# Mutating a minibinder against an HNH endonuclease

Our target is an HNH endonuclease: MSNRLPCINPRCRRTAAAEKYPGSDEIICNGCYKSLPPALRQRWKTLTGRNRKLNRLHKKGAYRVPERNRQWWRISIRYDRAWTAFWLSLKLYFNQSETPVGIEDFLKENGIV

Our starting binder is: NKSEEEKEERFVKFLLKTEKEMEKLYEIVDEFAEKNGYELAERLYKLIEKIFILAVKEFLKKN

Predicted complex (target, then binder):
């Protein structure tokens, strides 16, 4: 079986090599990214800007000072959580027309009722 | 189409607003996890995700 990651858009057939995106289950191809409304693309840019700040702090050696290492990790965790929430927003955006029609279906699908 | 564009703008606005609320909940769970460990926290993160999905699906159903 090939180790390919699908595009987040369920109507897109593009894939990417899994080794290029370790730890990821999906990717977004350039075409689907460009199809996003400007507000979602702006949110993407905002989040990637946070990652650049984390990298800058890392290069300055913040991880080597105990107080700053804890601060760095706290910011890193918050970034990871914000990205997770945003990625879910993207999934729901692309699935809005194909989403199951009822709350009952959602609850069954997720083992809630 | 103006009606479809307005509909999409409302949905995207709802997504981003709801995402912001998820971030607040994640911060609360992060603080809990620092004190109590991450095993229960991981279940709470997953529950928050399910609540977000539910909120979006209800929005789509009504709109």
């Amino acid at each position: 079986m090939s180790n390919r990651l699908p595009c987040i858009n369920p109507r897109c057939r593009r894939t990417a090599a899994a080794e290029k995106y370790p730890g990821s289950d999906e990717i977004i191809c350039n075409g689907c990214y460009k199809s996003l409304p400007p507000a979602l693309r702006q949110r993407w840019k905002t989040l990637t800007g946070r990652n650049r700040k984390l990298n800058r702090l890392h290069k300055k050696g913040a991880y080597r000072v105990p107080e700053r290492n804890r601060q760095w990790w706290r910011i890193s965790i918050r970034y990871d959580r914000a990205w997770t929430a945003f990625w879910l927003s993207l999934k729901l955006y692309f699935n809005q027309s194909e989403t199951p029609v009822g709350i009952e279906d959602f609850l069954k699908e997720n083992g809630i009722v | 189409n103006k009606s479809e564009e307005e509909k999409e703008e409302r949905f995207v606005k709802f997504l981003l607003k709801t995402e912001k609320e998820m971030e607040k909940l994640y911060e609360i769970v992060d603080e809990f996890a620092e004190k109590n460990g991450y095993e229960l926290a991981e279940r709470l993160y997953k529950l928050i995700e399910k609540i977000f999905i539910l909120a979006v699906k209800e929005f789509l159903k009504k709109n």

Every structure and binding outcome here comes from computation, and none is measured.

## The first helix and its neighbours

Our model estimates that the binder mutations F11L, E19D and F52M together diminish binding. Leu11 loses target Tyr93, and Met52 loses target Leu92. The shorter Asp19 keeps the salt bridge to target Arg43 but no longer reaches Ala85, Phe86 or Ser89. Any of these losses could matter, and we keep the starting design.

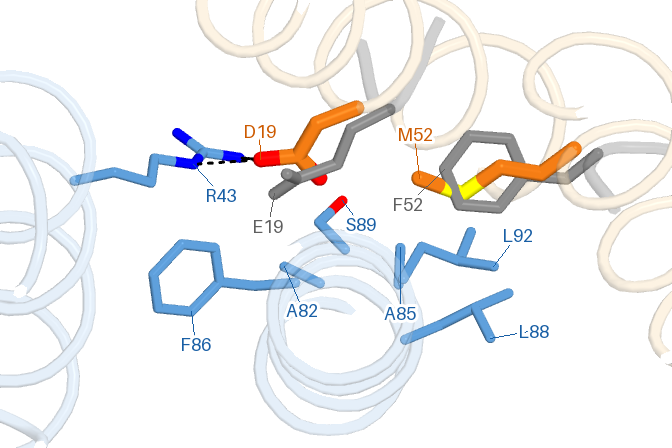
E19D and F52M, with old side chains gray, new ones orange, and target residues, including Arg43, Ser89 and Leu92, blue. Dashes in these pictures mark polar contacts in a single prediction; some don't hold up in repeat predictions, and the text doesn't count them.

Our calculations indicate that F11M with L54S disfavors complex formation. Met11 gives up the contact with target Tyr93, and small, polar Ser54 leaves target Ile103 and Phe106, so probably less hydrophobic surface is buried.

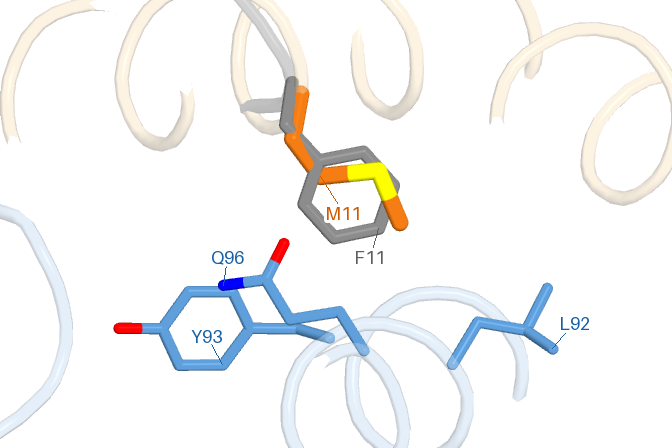
F11M beside target Leu92, Tyr93 and Gln96.

We try E8R, L16K and K50S, and predicted binding drops sharply. This mutant cannot be placed reliably, so we reason from the old contacts. Glu8 hydrogen-bonds to target Tyr93, while Leu16 rests against target Ala39, Leu40 and Arg43, an unlikely home for a positive lysine.

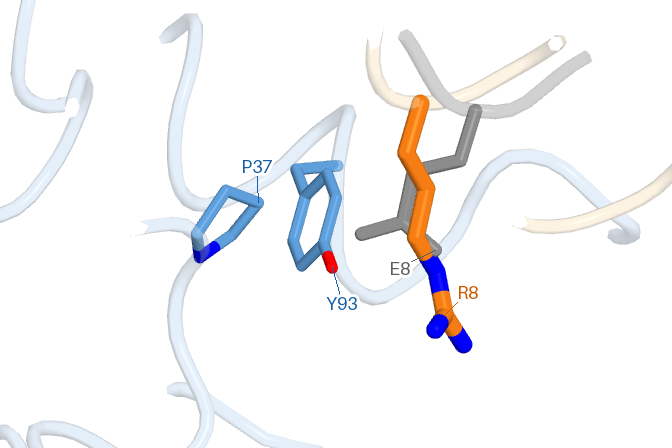
E8R beside target Pro37 and Tyr93.

Our model estimates that F11S, E19K and I53V greatly diminish binding, with no dependable structure for the complex. Lys19 would put a positive charge where glutamate pairs with target Arg43, and the other two mutations shrink hydrophobic side chains.

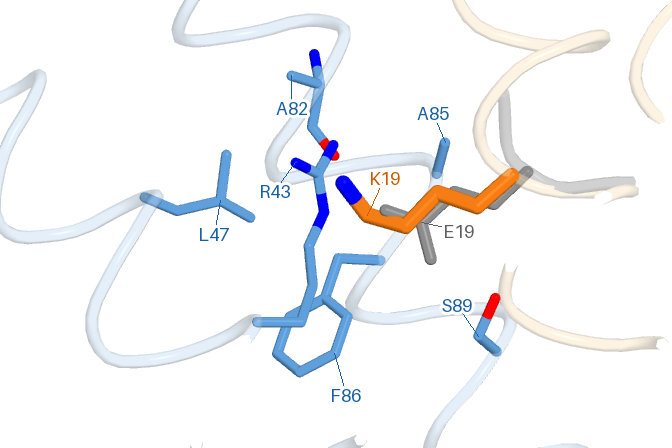
E19K, laid onto the earlier pose, near target Arg43, Phe86 and Ser89.

Our calculations indicate that L16H, E19I and E34Q strongly disfavor the complex. Its geometry is uncertain, but neutral residues cannot reproduce the salt bridges from Glu19 to target Arg43 and from Glu34 to target Arg74.

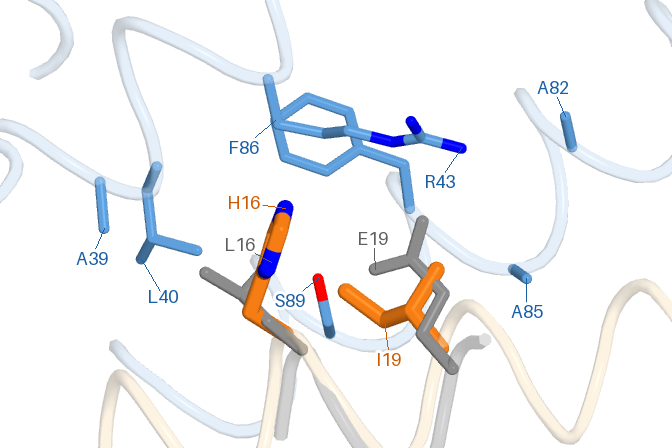
E19I and L16H near target Leu40, Arg43 and Phe86.

We try E19N with L54D, and predicted binding holds about steady. Asn19 hydrogen-bonds to the target's Arg43, Ser89 and Ala85 backbone, suggesting that hydrogen bonds can stand in for the charge. Asp54 makes no lasting contact, so Leu54 may be dispensable. A tie is not carried forward.

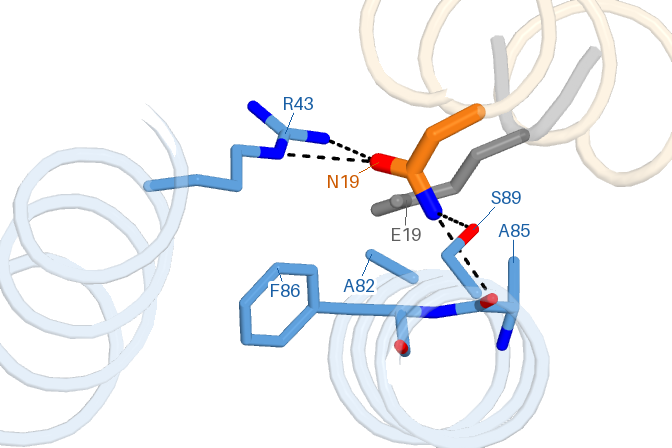
E19N among target Arg43, Ala85 and Ser89.

## Around target Leu92 and Tyr93

Our model estimates that E23W with F52M diminishes binding. Trp23 lies against target Arg78 and Ala82 but forfeits a salt bridge to target Arg43. Met52 again misses target Leu92, which the broader phenylalanine reaches. We cannot separate the two effects.

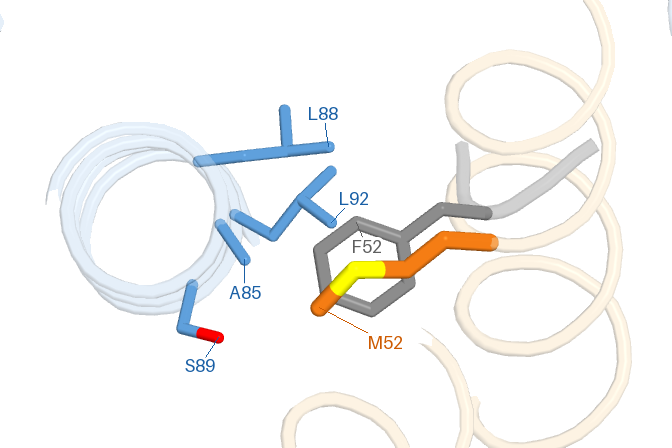
F52M beside target Leu88, Ser89 and Leu92.

Our calculations indicate that F11Y, E42Y and Y45E disfavor the complex. Tyr11 adds a hydrogen bond to the target's Leu92 backbone, Glu45 pairs with target Arg81, and Tyr42 finds no steady partner. Losses elsewhere, including Glu19's hydrogen bond to target Ser89, may outweigh the gains.

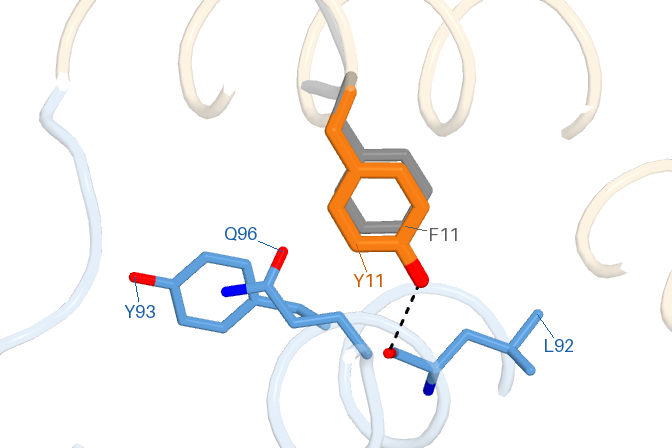
F11Y beside target Leu92, Tyr93 and Gln96.

We try E8F with E49Y, and modelled binding falls steeply, leaving no trustworthy pose. Phenylalanine cannot make Glu8's hydrogen bond to target Tyr93, and Tyr49 might crowd target Leu88, where the glutamate sits.

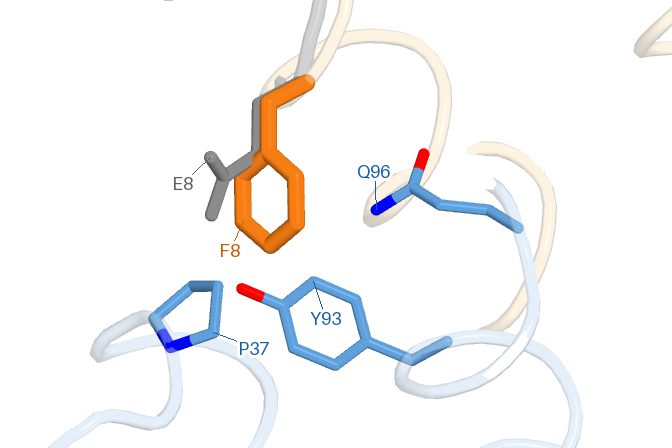
E8F, laid onto the earlier pose, near target Pro37, Tyr93 and Gln96.

Our model estimates that F11Y, E27D and K50R diminish binding. Tyr11 again bonds to the target's Leu92 backbone but this time leaves Tyr93. Asp27 gains a salt bridge to target Arg78, while binder Arg50 keeps target Phe106 and loses Asn110. Extra polar contacts apparently guarantee nothing.

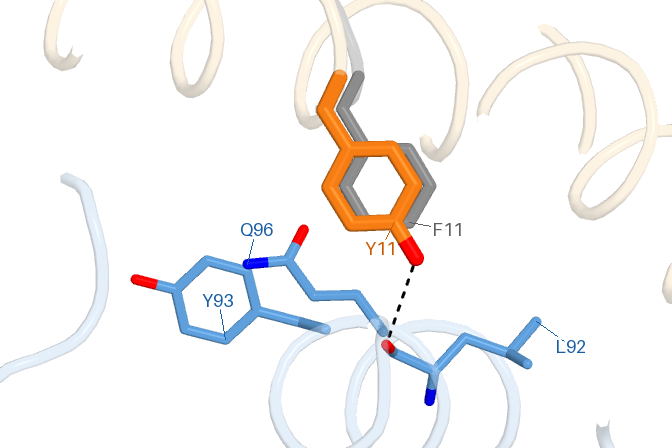
F11Y with target Leu92, Tyr93 and Gln96.

## Along both helices

Our calculations indicate that Y26F, I53L and L54A disfavor the complex. Phe26 still meets target Arg81, and Leu53 extends from target Leu88 to Phe106, Leu107 and Ile112. However, Ala54 loses contact, and Glu19's hydrogen bond to target Ser89 disappears. The contacts single out no cause.

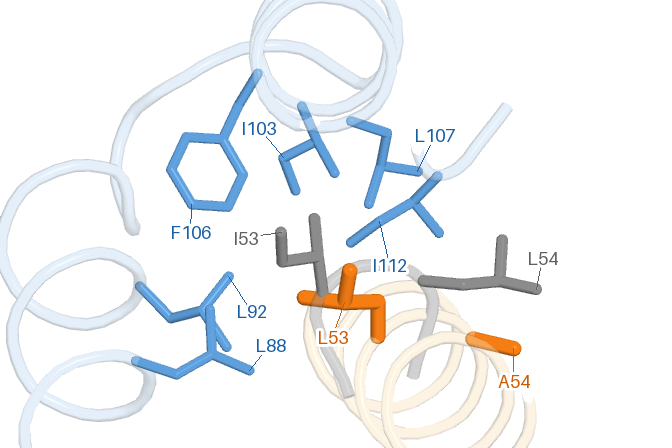
I53L and L54A near target Leu88, Ile103, Phe106 and Leu107.

We try Y26D with Y45K, and predicted binding drops. Both tyrosines lie against target Arg81. Asp26 only grazes it, and Lys45 keeps the contact but brings a like charge, plausibly a poor exchange for two rings.

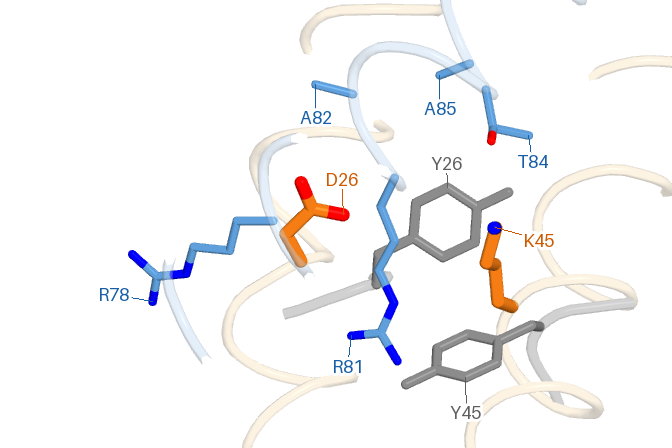
Y26D and Y45K near target Arg78 and Arg81.

Our model estimates that E19W, I53V and K61R greatly diminish binding, and it cannot settle on a pose. Lys61 has no stable contact to lose. A likelier cause is bulky tryptophan in Glu19's polar site by target Arg43 and Ser89, though Val53 may contribute.

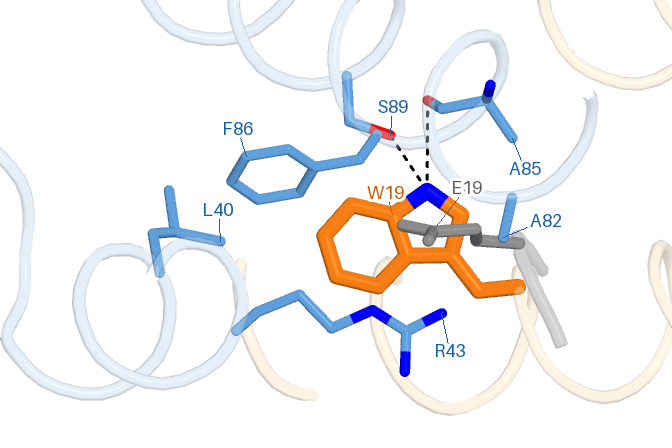
E19W among target Arg43, Phe86 and Ser89.

Our calculations indicate that E8D, Y38L and E42Y are roughly neutral toward complex formation. Asp8 loses target Pro37 but preserves the hydrogen bond to Tyr93, perhaps the part that counts. Binder positions 38 and 42 have no steady contact before or after.

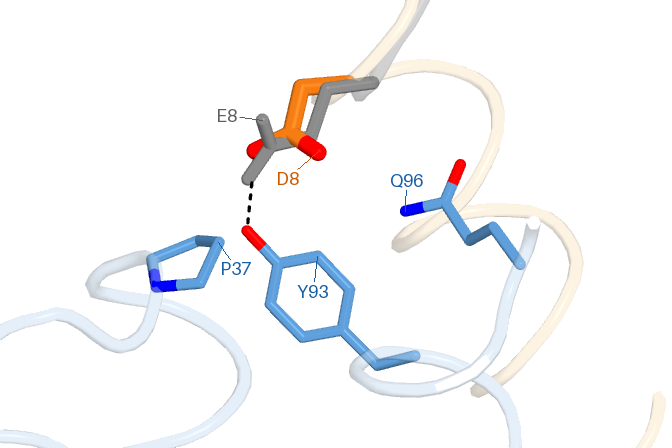
E8D beside target Pro37 and Tyr93.

We try E23H, I53L and E58Q, and computed binding stays about level. His23 replaces the salt bridge to target Arg43 with a hydrogen bond, and Gln58 loses only a glancing contact with target Ile103. Leu53 adds target Leu92, Leu107, Asn110 and Ile112, while Phe11 slips off target Tyr93, so the changes may cancel. The start remains the best design so far.

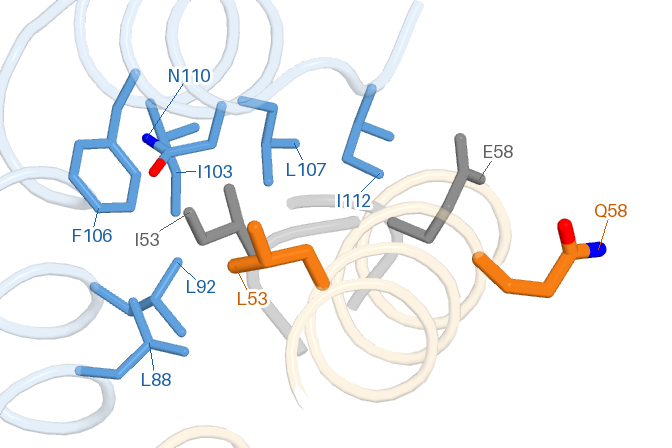
I53L and E58Q near target Leu88, Ile103, Leu107 and Ile112.

## Around target Phe106 and Leu107

Our model estimates that E5K, K50L and L60R boost binding. Lys50 lies against target Phe106 and Asn110, whereas Leu50 meets target Leu107, and leucine plausibly suits this oily patch better. Arg60 trades contact with target Gln96 for a hydrogen bond to the target's Leu92 backbone. Binder position 5 stays out of steady contact. No mutation earns the credit alone, and all three pass into the best design so far.

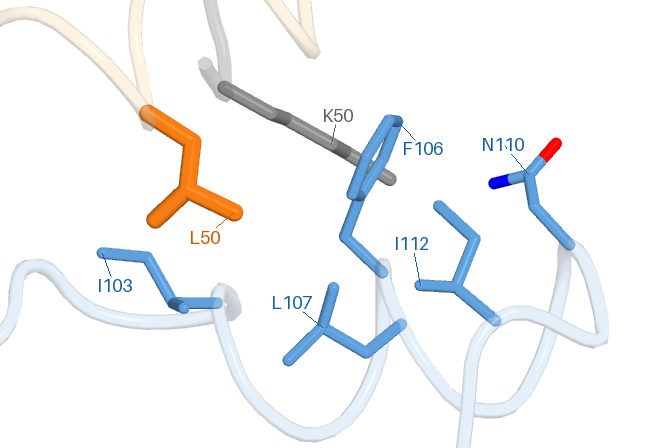
K50L near target Phe106, Leu107 and Asn110.

## Around target Trp73 and Arg81

Our calculations indicate that adding E27K and Y45A favors complex formation. The local contacts don't explain it: Lys27 turns a salt bridge with target Arg78 into a meeting of like charges, and Ala45 gives up tyrosine's packing and hydrogen bond with target Arg81. But look at the neighbours. Binder Glu42 now pairs with that Arg81, and binder Tyr38 settles against target Trp73 and Ile77. Perhaps removing the ring lets them approach. This mutant becomes the best design so far.

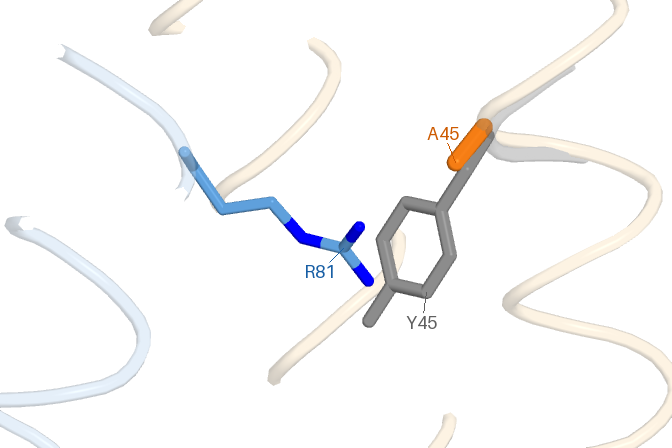
Y45A beside target Arg81.

On that design we try E23V, Y38M and V56M, and predicted binding drops. Val23 cannot form the salt bridge to target Arg43, and Met38 holds target Trp73 but loses Ile77. Met56 keeps target Leu92, making the first two the likelier causes.

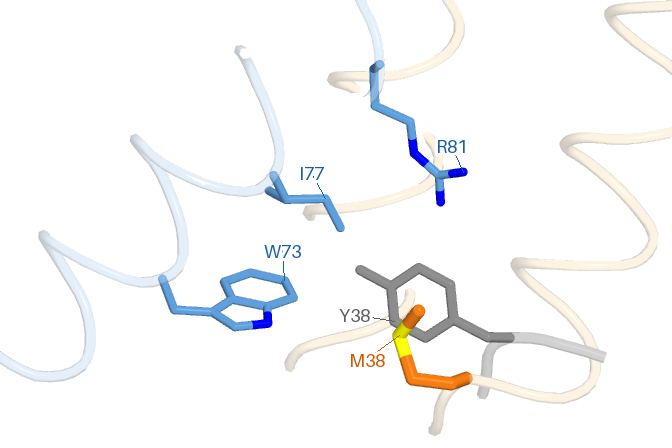
Y38M near target Trp73, Ile77 and Arg81.

Our model estimates that Y26I, Y38K and E49K greatly diminish binding. Ile26 still touches target Arg81, but Lys38 abandons target Trp73 and Ile77, and Lys49 brushes target Thr84 instead of Leu88. Binder Glu42 also loses its salt bridge. The added positive charge may be unwelcome along this arginine-rich target helix.

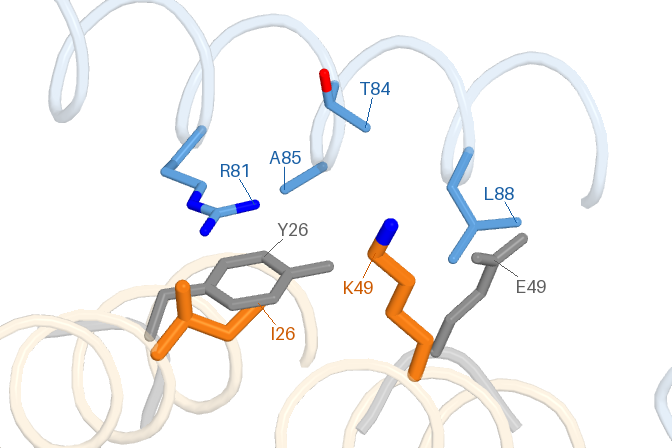
Y26I and E49K near target Arg81, Thr84 and Leu88.

## The whole interface

The best design overall carries E5K, E27K, Y45A, K50L and L60R, and is predicted to bind far better than the start: NKSEKEKEERFVKFLLKTEKEMEKLYKIVDEFAEKNGYELAERLAKLIELIFILAVKEFRKKN

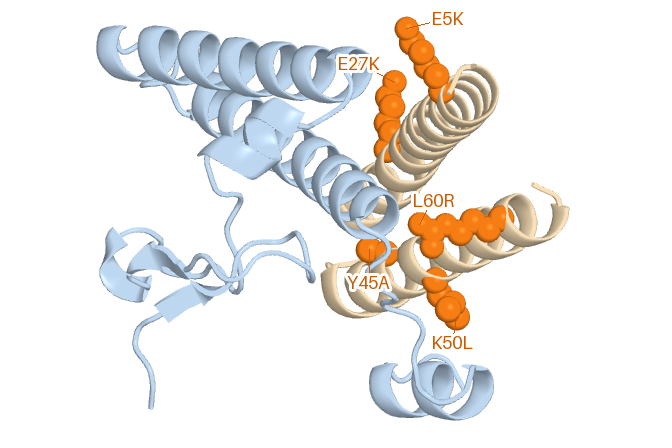
The final complex, with the target pale blue, the binder pale orange and the mutated side chains as orange spheres.

So what does this target want? The predictions favor a hydrophobic strip, with binder Phe11, Val12, Leu15 and Leu16 covering the region around target Leu40 and Tyr93, and Met22, Ile53 and Val56 meeting target Leu88 or Leu92. Beside it they favor polar partners: an acid at position 8 for target Tyr93, and glutamates at 19 and 23 for target Arg43, although Asn19 and His23 appear tolerated.

They also favor, as parts of combinations, Leu50 near target Phe106, Arg60 at the target's Leu92 backbone, and a small Ala45. In that arrangement binder Asp30 and Glu42 pair with target Arg81, Tyr26 rests against it, and Tyr38 covers target Trp73 and Ile77.

The predictions count against positive or hydrophobic residues at binder positions 8 and 19, polar residues at 16, and replacing Phe11, Tyr26, Phe52 or an engaged Tyr38. Because every mutant combines mutations, each of these preferences remains an inference.